The target was a bacterial MmcQ/YjbR family DNA-binding protein: MKDRLLAKPEAELDYPFGPDAAVFKVQGKMFALLYQRGGSECVNLKCDPHEAVGLRDLFAAVTPGYHMNKRHWNSVRLDGSVPDGELQRMIDQSYTLVVRGLPAATRRGLEARHGRAALYGVTA

The starting binder was this nanobody, numbered sequentially along its chain: QLQLVESGGGLVQAGGSLRLSCTASGSNFKMGWFRQGPGKEREFVAVIFVSDGSTYYVDSVKGRFTISRDNAKNTLYLQMNSLKSEDTAVYYCAAYEDDENVPIYWGKGTRVTVSS

The two are predicted to dock like this:
């Protein structure tokens, strides 16, 4: 999981809460939180509020964001029940939402270094 | 604006215990303790997530320090047991926004000195 999150452009790993919660950031803004809960690995990912509700209805492993603003974040239990392609889409969307929320100058710098497709996907 | 007021610092012998308190004027943040030892940068000690009570610690204090919060009193605590000389520092109460990983609000600090 860490390697997949770090594959996002300029992704940085940090431990601002000690070793038991891994924070993944782009330009200082968190796009994923990786931790253990109830013996399972879990990842918190940012999501559009309407889509977040739909994903919770579709997948038992997807719940309102633990440790987070529950309107904008989901917690995903990494027990294999969420298809890998769907999990990758959730990761990509979380990263994109965070990048789109960055200050305009910072966002334009990322676009110049990486291109819009790498940041936002094929329809950038 | 959120205001944070620490208390409970002092001089204590190695192996002793001390309890720090922090009164907050607001609620619904994750809150934590940081410390700055002589000649060192400020470092993370502990955090509590207000919404669910989950806690995380720096490794050097695990098993010795306990962070807790009294929601009714808006008071954050740090119980420090088995104190060592390396725990000597100014201790700061800190507060975060929900989705931030860096504190936005800081107290003025309370000094803890652990004598051998």
């Amino acid at each position: 999981m860490k390697d997949r999150l770090l594959a996002k452009p300029e992704a940085e790993l940090d431990y601002p809460f000690g070793p038991d919660a891994a924070v993944f950031k782009v330009q200082g803004k968190m796009f994923a939180l990786l931790y253990q809960r109830g013996g399972s690995e879990c990842v918190n990912l940012k999501c559009d509020p309407h889509e977040a509700v739909g994903l919770r209805d579709l997948f038992a492993a997807v719940t309102p964001g633990y440790h987070m603003n529950k309107r904008h974040w989901n917690s995903v239990r990494l027990d294999g029940s969420v298809p890998d392609g769907e999990l990758q889409r959730m990761i990509d969307q979380s990263y994109t939402l965070v990048v789109r929320g960055l200050p305009a100058a910072t966002r334009r710098g990322l676009e110049a270094r990486h291109g819009r497709a790498a940041l936002y996907g094929v329809t950038a | 604006q959120l205001q944070l007021v620490e208390s409970g610092g002092g001089l204590v012998q190695a192996g002793g215990s001390l309890r720090l308190s922090c009164t907050a004027s607001g609620s619904n943040f994750k809150m934590g303790w940081f410390r700055q030892g002589p000649g060192k940068e400020r470092e993370f000690v502990a955090v509590i997530f207000v919404s669910d009570g989950s806690t995380y610690y720096v490794d050097s204090v695990k098993g010795r320090f306990t962070i807790s919060r009294d929601n009714a009193k808006n008071t954050l605590y740090l119980q420090m047991n088995s104190l060592k000389s390396e725990d000597t520092a100014v201790y700061y109460c800190a507060a975060y926004e929900d989705d931030e990983n860096v504190p936005i609000y800081w107290g003025k600090g309370t000094r803890v000195t652990v004598s051998s």

The structures and binding effects described here, however believable, were all computed rather than measured.

The first candidate, Lys30→Ala/Phe49→Trp/Asn101→Asp, was predicted to be harmful relative to the starting design, which served as the initial reference. All three original side chains had touched target Phe17, with binder Phe49 also meeting target His67, and binder Asn101 meeting target Pro16 and Val23. The candidate could not be placed reliably on the target. Disturbing the surroundings of Phe17 may have been responsible, but no single replacement could be blamed.

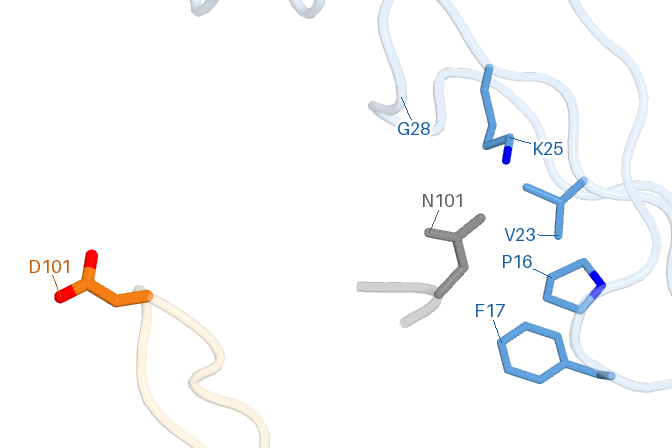
Asn101→Asp is overlaid on the reference pose near target Pro16, Phe17 and Lys25, with the old side chain gray, the new one orange and target residues blue. In every panel, a dashed line is a polar contact in that particular model; the text goes by what most predictions agree on, which may be fewer bonds.

Asp52→Pro/Ser54→Asp/Tyr96→Leu was expected to hurt. In the reference, binder Asp52 and Ser54 hydrogen-bonded to target His67 and Tyr66, respectively, while binder Tyr96 lay against target Phe17. No dependable binding mode emerged. Proline has no polar side chain and restricts the backbone, and leucine lacks an aromatic ring, so both patches may have suffered.

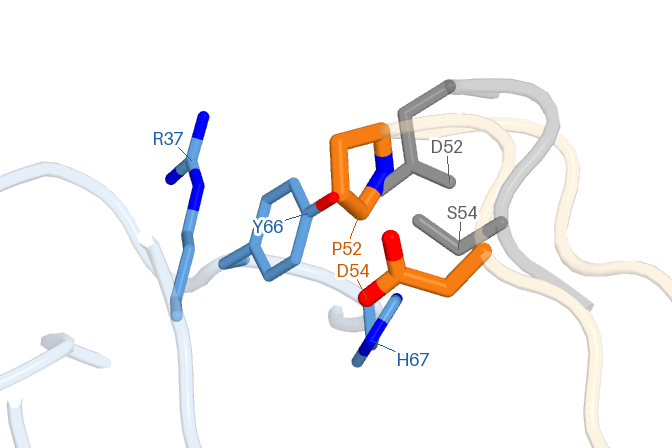
Asp52→Pro/Ser54→Asp is overlaid on the reference pose beside target Arg37, Tyr66 and His67.

Phe49→Trp/Ser54→Gly/Tyr56→Lys was predicted to be harmful. Binder Tyr56 had rested against target Phe17, Asp20 and Ala21 and hydrogen-bonded to His67. Lysine might seem a match for Asp20, but it sacrificed that ring, while glycine removed the hydroxyl at binder position 54 and tryptophan added bulk at 49. The modelled placement was too uncertain to show which mattered.

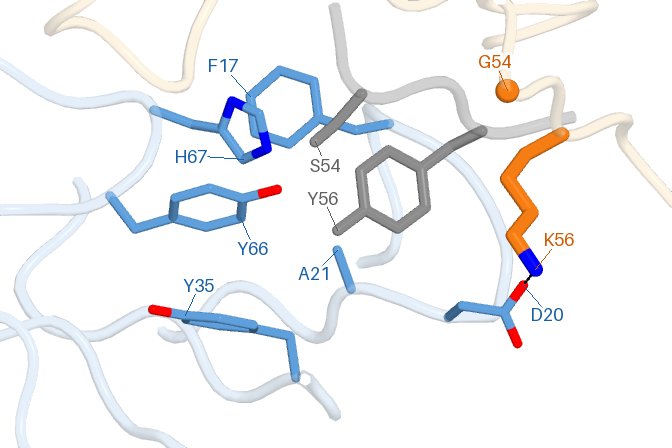
Tyr56→Lys/Ser54→Gly is shown with target Phe17, Asp20, Tyr66 and His67.

Asn101→Asp alone was predicted to be helpful, and this candidate became the reference. Aspartate is about the size of asparagine but carries a negative charge. It kept contact with target Pro16 and Phe17, lost Val23, and formed a salt bridge with target Lys25, which plausibly outweighed the like charge of nearby target Asp14. Elsewhere, binder Asp52 gained a hydrogen bond to the backbone of target His67, and binder Tyr56 settled against that histidine. The first candidate had included this same replacement, showing how a combination can hide a useful change.

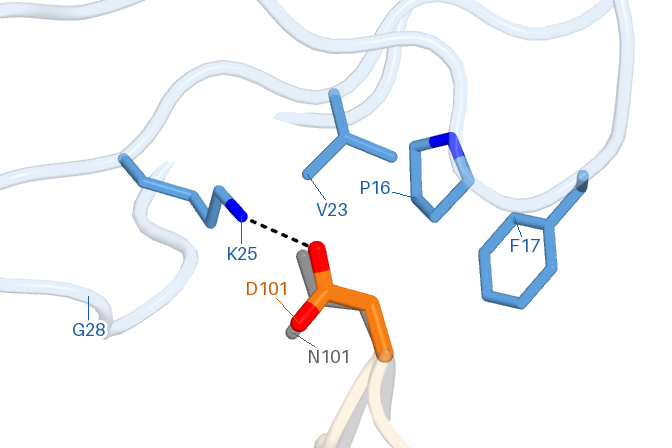
Asn101→Asp is shown among target Pro16, Phe17, Val23 and Lys25.

Tyr96→Trp, made on the new reference, was expected to hurt. The binder's tyrosine had touched target Phe17, and with tryptophan there the complex had no trustworthy arrangement. A larger ring offers more nonpolar surface but also needs more room, which the neighbouring side chains in this candidate may not have allowed.

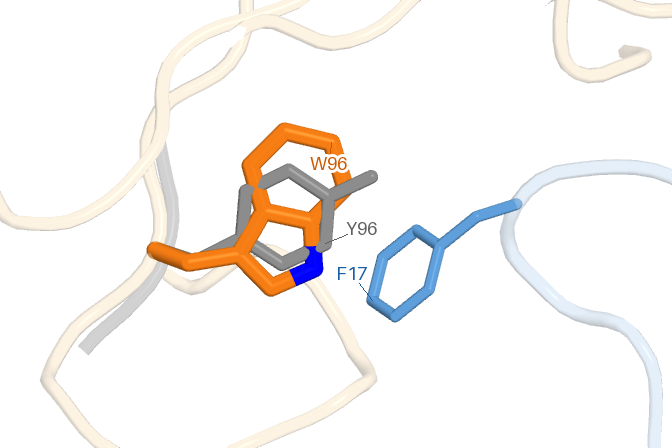
Tyr96→Trp is shown beside target Phe17.

Asn28→Thr/Tyr96→Trp/Pro103→Trp was predicted to be very harmful. Neither Asn28 nor Pro103 of the binder had touched the target consistently, and the candidate found no clear position on it. Since the loss was larger than with Tyr96→Trp alone, the added replacements probably did further damage, perhaps by reshaping the binding loops.

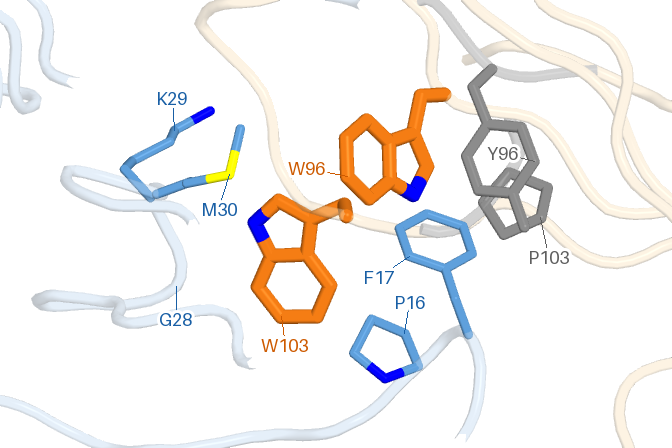
Tyr96→Trp/Pro103→Trp is shown with target Phe17, Lys29 and Met30.

Lys30→Val/Tyr96→Trp/Glu100→Arg was expected to help greatly, and it became the reference, with Asp101 retained. Binder Val30 and Trp96 both touched target Phe17, as their predecessors had. Trading a long, charged lysine for a compact valine may have made room for tryptophan and given Phe17 a more hydrophobic seat. Binder Arg100, however, replaced a salt bridge to target Lys29 with a nearby like charge, which by itself looked unfavorable.

The wider interface also shifted. Binder Phe29 reached target Met30, binder Ser51 hydrogen-bonded to the backbone of target Met68, and binder Asp52 formed a salt bridge with target Lys70. Meanwhile, binder Tyr56, Asp59 and Asp98 lost their respective contacts with target Phe17, Pro19 and Asn69. Credit belonged to the combination, especially as Tyr96→Trp alone had been predicted to be harmful.

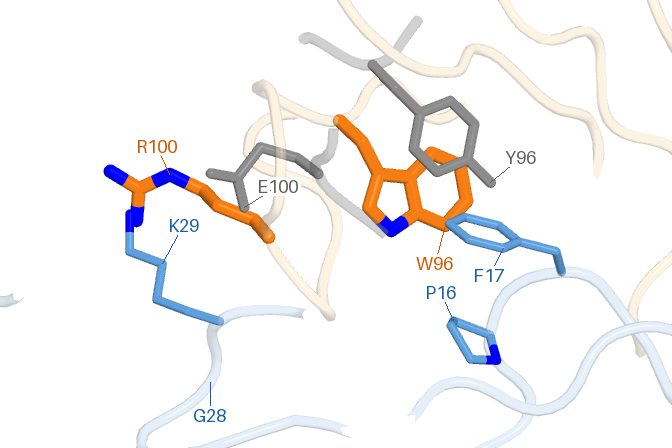
Glu100→Arg/Tyr96→Trp is shown with target Pro16, Phe17, Gly28 and Lys29.

Val30→Pro/Ser54→Thr/Asp101→Glu was predicted to be very harmful. Binder Asp101 had paired with target Lys25 and shared a backbone hydrogen bond with target Gly28, while binder Ser54 now hydrogen-bonded to target His67. No reliable complex resulted. Glutamate's extra length or threonine's methyl group could have upset these arrangements, and proline could have distorted the binder beside target Phe17.

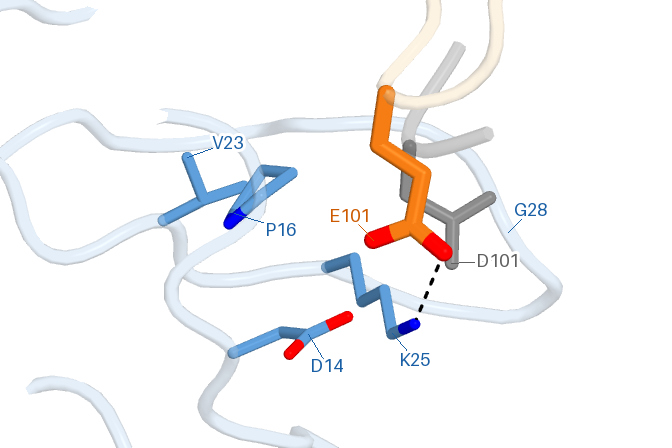
Asp101→Glu is shown near target Asp14, Lys25 and Gly28.

On its own, Pro103→Trp was expected to hurt badly. The binder's proline had no persistent target contact, so a lost direct interaction could not explain why the candidate's placement became uncertain. Proline may have held the loop carrying binder Asp101 in shape, or tryptophan may have been too large for the position.

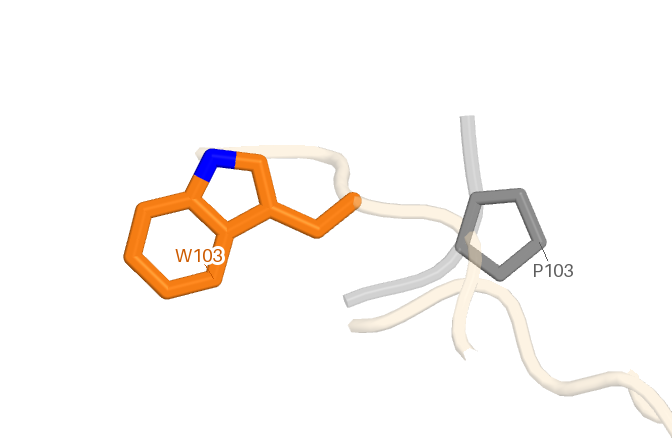
Pro103→Trp is shown with no target residue close enough to draw.

Val102→Asn was predicted to be very harmful. Valine had made no lasting target contact, whereas asparagine touched target Met30. Target Lys29 switched its salt bridge from binder Asp99 to Asp101, and binder Ser51 lost its hydrogen bond to target Met68. The polar replacement seemed to rearrange the loop at a cost that the new contacts did not repay.

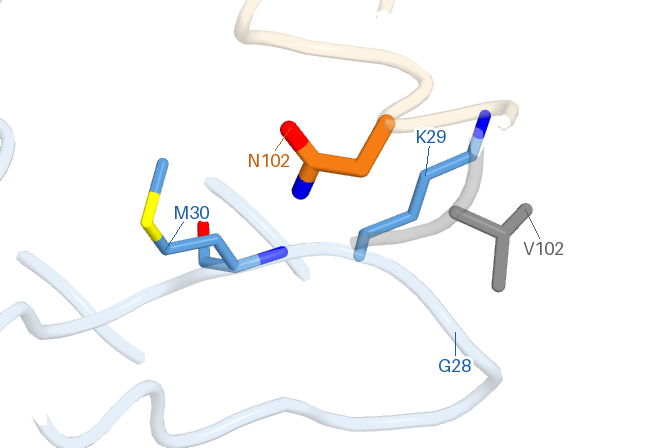
Val102→Asn is shown near target Gly28, Lys29 and Met30, with the old binder overlaid on the new pose.

The candidate Val30→Ala/Ser51→Asp/Arg100→Glu was expected to hurt greatly. It restored the glutamate that once paired with target Lys29, yet yielded no convincing complex. Alanine offered target Phe17 less surface than valine had, and aspartate put a charge where binder Ser51 had met the backbone of target Met68. Any of the replacements could have contributed.

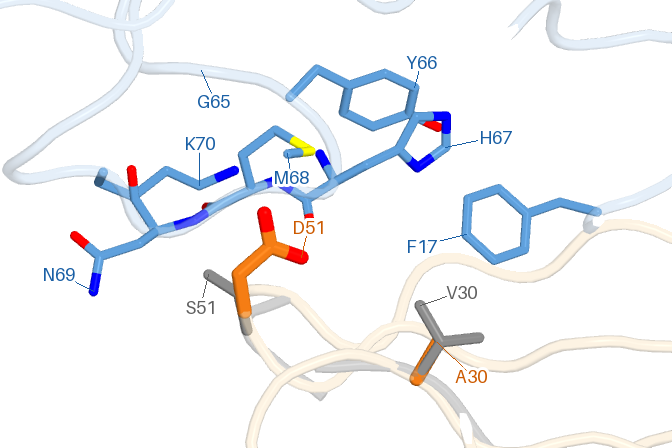
Ser51→Asp/Val30→Ala is overlaid on the reference pose near target Phe17, His67 and Met68.

Tyr56→Gln was predicted to be very harmful. Tyrosine had lain against target Asp20, Ala21 and His67 and hydrogen-bonded to the histidine, whereas glutamine only grazed target Phe17, Asp20 and His67. Binder Phe29 also lost target Met30 and Met68, and binder Val30 lost target Phe17. The ring apparently helped seat the wider interface, something a flexible amide could not do despite its ability to form hydrogen bonds.

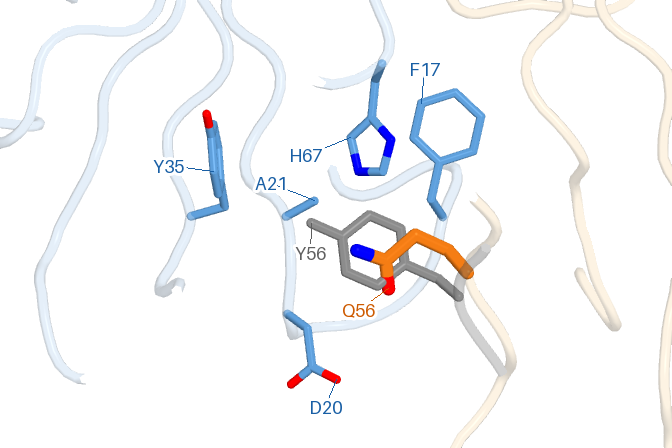
Tyr56→Gln is shown with target Phe17, Asp20, Ala21 and His67.

Ile104→Gly was expected to hurt. Neither residue touched the target consistently. Binder Asp99 and Arg100 gained contact with target Lys29, and binder Ser51 gained a hydrogen bond to the backbone of target His67, so the contacts did not explain the decline. Glycine may have left the loop too flexible.

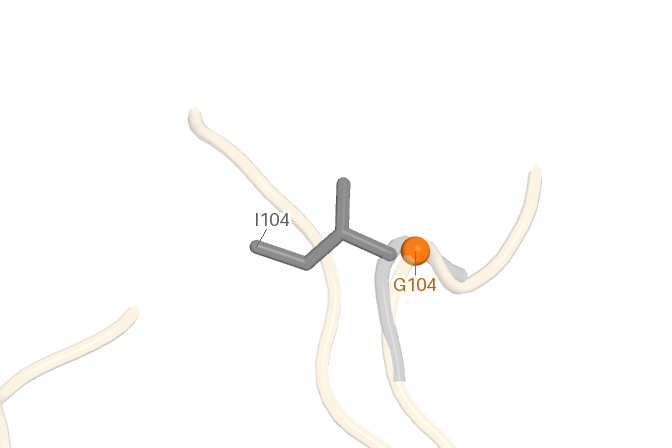
Ile104→Gly is shown without target residues, none being near enough to draw.

Together, Phe49→Arg/Asp52→Gln/Arg100→Ala were predicted to be very harmful. Binder Phe49 had touched both Phe17 and His67 of the target, and binder Asp52 had engaged target His67 and Lys70. The candidate's binding mode was unresolved. Losing an aromatic ring and a salt-bridging charge probably outweighed any relief from removing the positive charge near target Lys29.

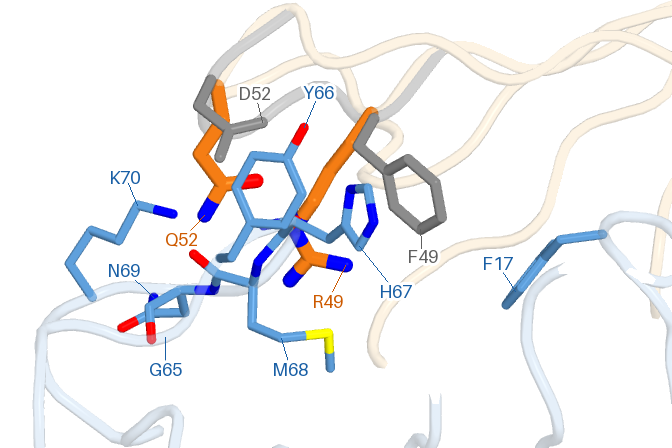
Asp52→Gln/Phe49→Arg is overlaid on the reference pose near target Phe17, His67 and Lys70.

Tyr56→Glu was expected to hurt severely. It removed the ring beside target Ala21 and His67 and introduced a negative charge at a position facing target Asp20, leaving no credible placement. Repulsion may have contributed, but neutral glutamine had also fared badly, pointing to the loss of tyrosine itself as the shared cause.

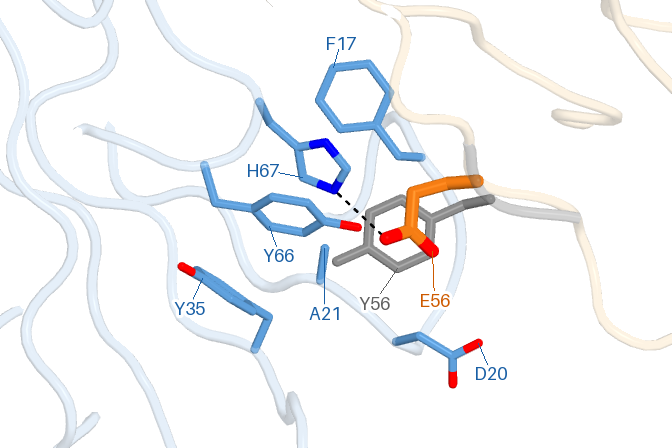
Tyr56→Glu is shown with target Asp20, Ala21 and His67.

Arg100→Glu/Asp101→Asn/Ile104→Ala was predicted to be very harmful. It returned binder positions 100 and 101 to their starting residues and shortened Ile104, and the resulting complex was poorly defined. Asparagine could not supply the salt bridge to target Lys25, a plausible cost that was not isolated here. Offering target Lys29 an opposite charge again failed to rescue a candidate.

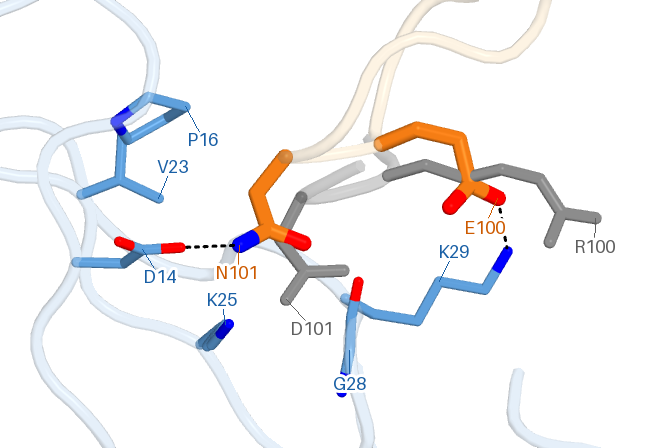
Asp101→Asn/Arg100→Glu is shown with target Asp14, Lys25 and Lys29.

Asp101→Ile was expected to hurt greatly. Isoleucine removed the like charge near target Asp14, but it also took away the partner of target Lys25, and the binder could no longer be positioned with confidence. This suggested that the site favored a short acidic side chain over a branched hydrophobic one.

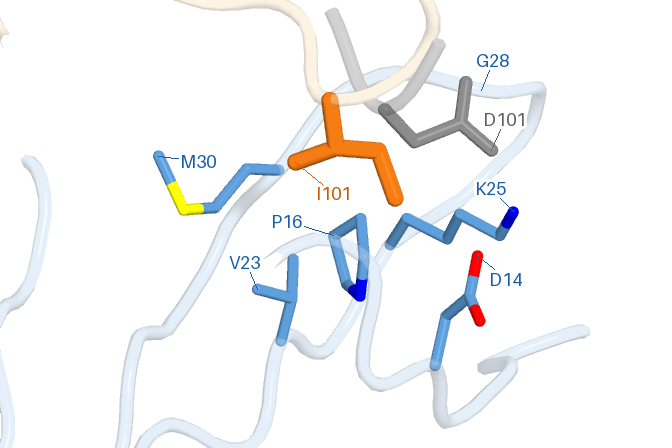
Asp101→Ile is shown among target Asp14, Val23, Lys25 and Gly28.

The best design overall carried Lys30→Val/Tyr96→Trp/Glu100→Arg/Asn101→Asp. Together these replacements were predicted to be very helpful relative to the start, although confidence in the modelled interface was only moderate.

Its sequence was: QLQLVESGGGLVQAGGSLRLSCTASGSNFVMGWFRQGPGKEREFVAVIFVSDGSTYYVDSVKGRFTISRDNAKNTLYLQMNSLKSEDTAVYYCAAWEDDRDVPIYWGKGTRVTVSS

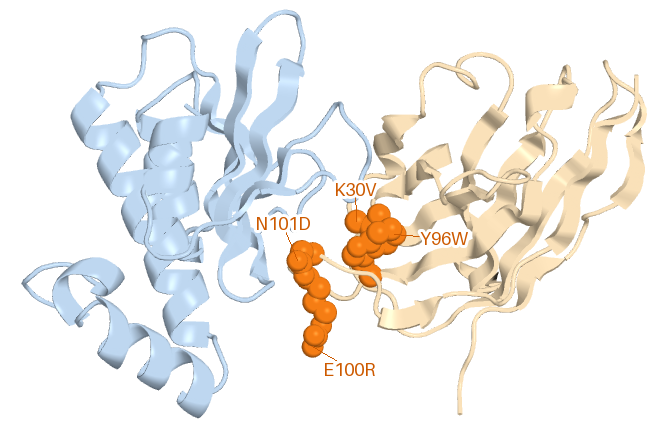
The final complex is shown with the target pale blue, the binder pale orange and the side chains that differ from the start as orange spheres.

For this target, the predictions favored a binder that surrounded target Phe17 with aromatic and nonpolar side chains, here Phe29, Val30, Phe44, Val47, Phe49 and Trp96. Tryptophan at 96 was favored only when it arrived with Val30 and Arg100. Along the target loop from Tyr66 to Lys70, the preferred binder residues were small and polar at Ser51 and Ser54, acidic at Asp52, and aromatic with a hydroxyl at Tyr56. Binder Asp101, facing target Lys25, was the only replacement predicted to be helpful by itself. Other modelled salt bridges joined binder Asp99 to target Lys29 and Lys46, and binder Lys62 to target Asp20, though neither binder position was varied.

The predictions argued against trading the ring at binder position 56 for a flexible polar chain, or giving up the aspartate at 101. They also favored keeping binder Val102, Pro103 and Ile104, which had no regular contact with the target but may have supported the loop that did.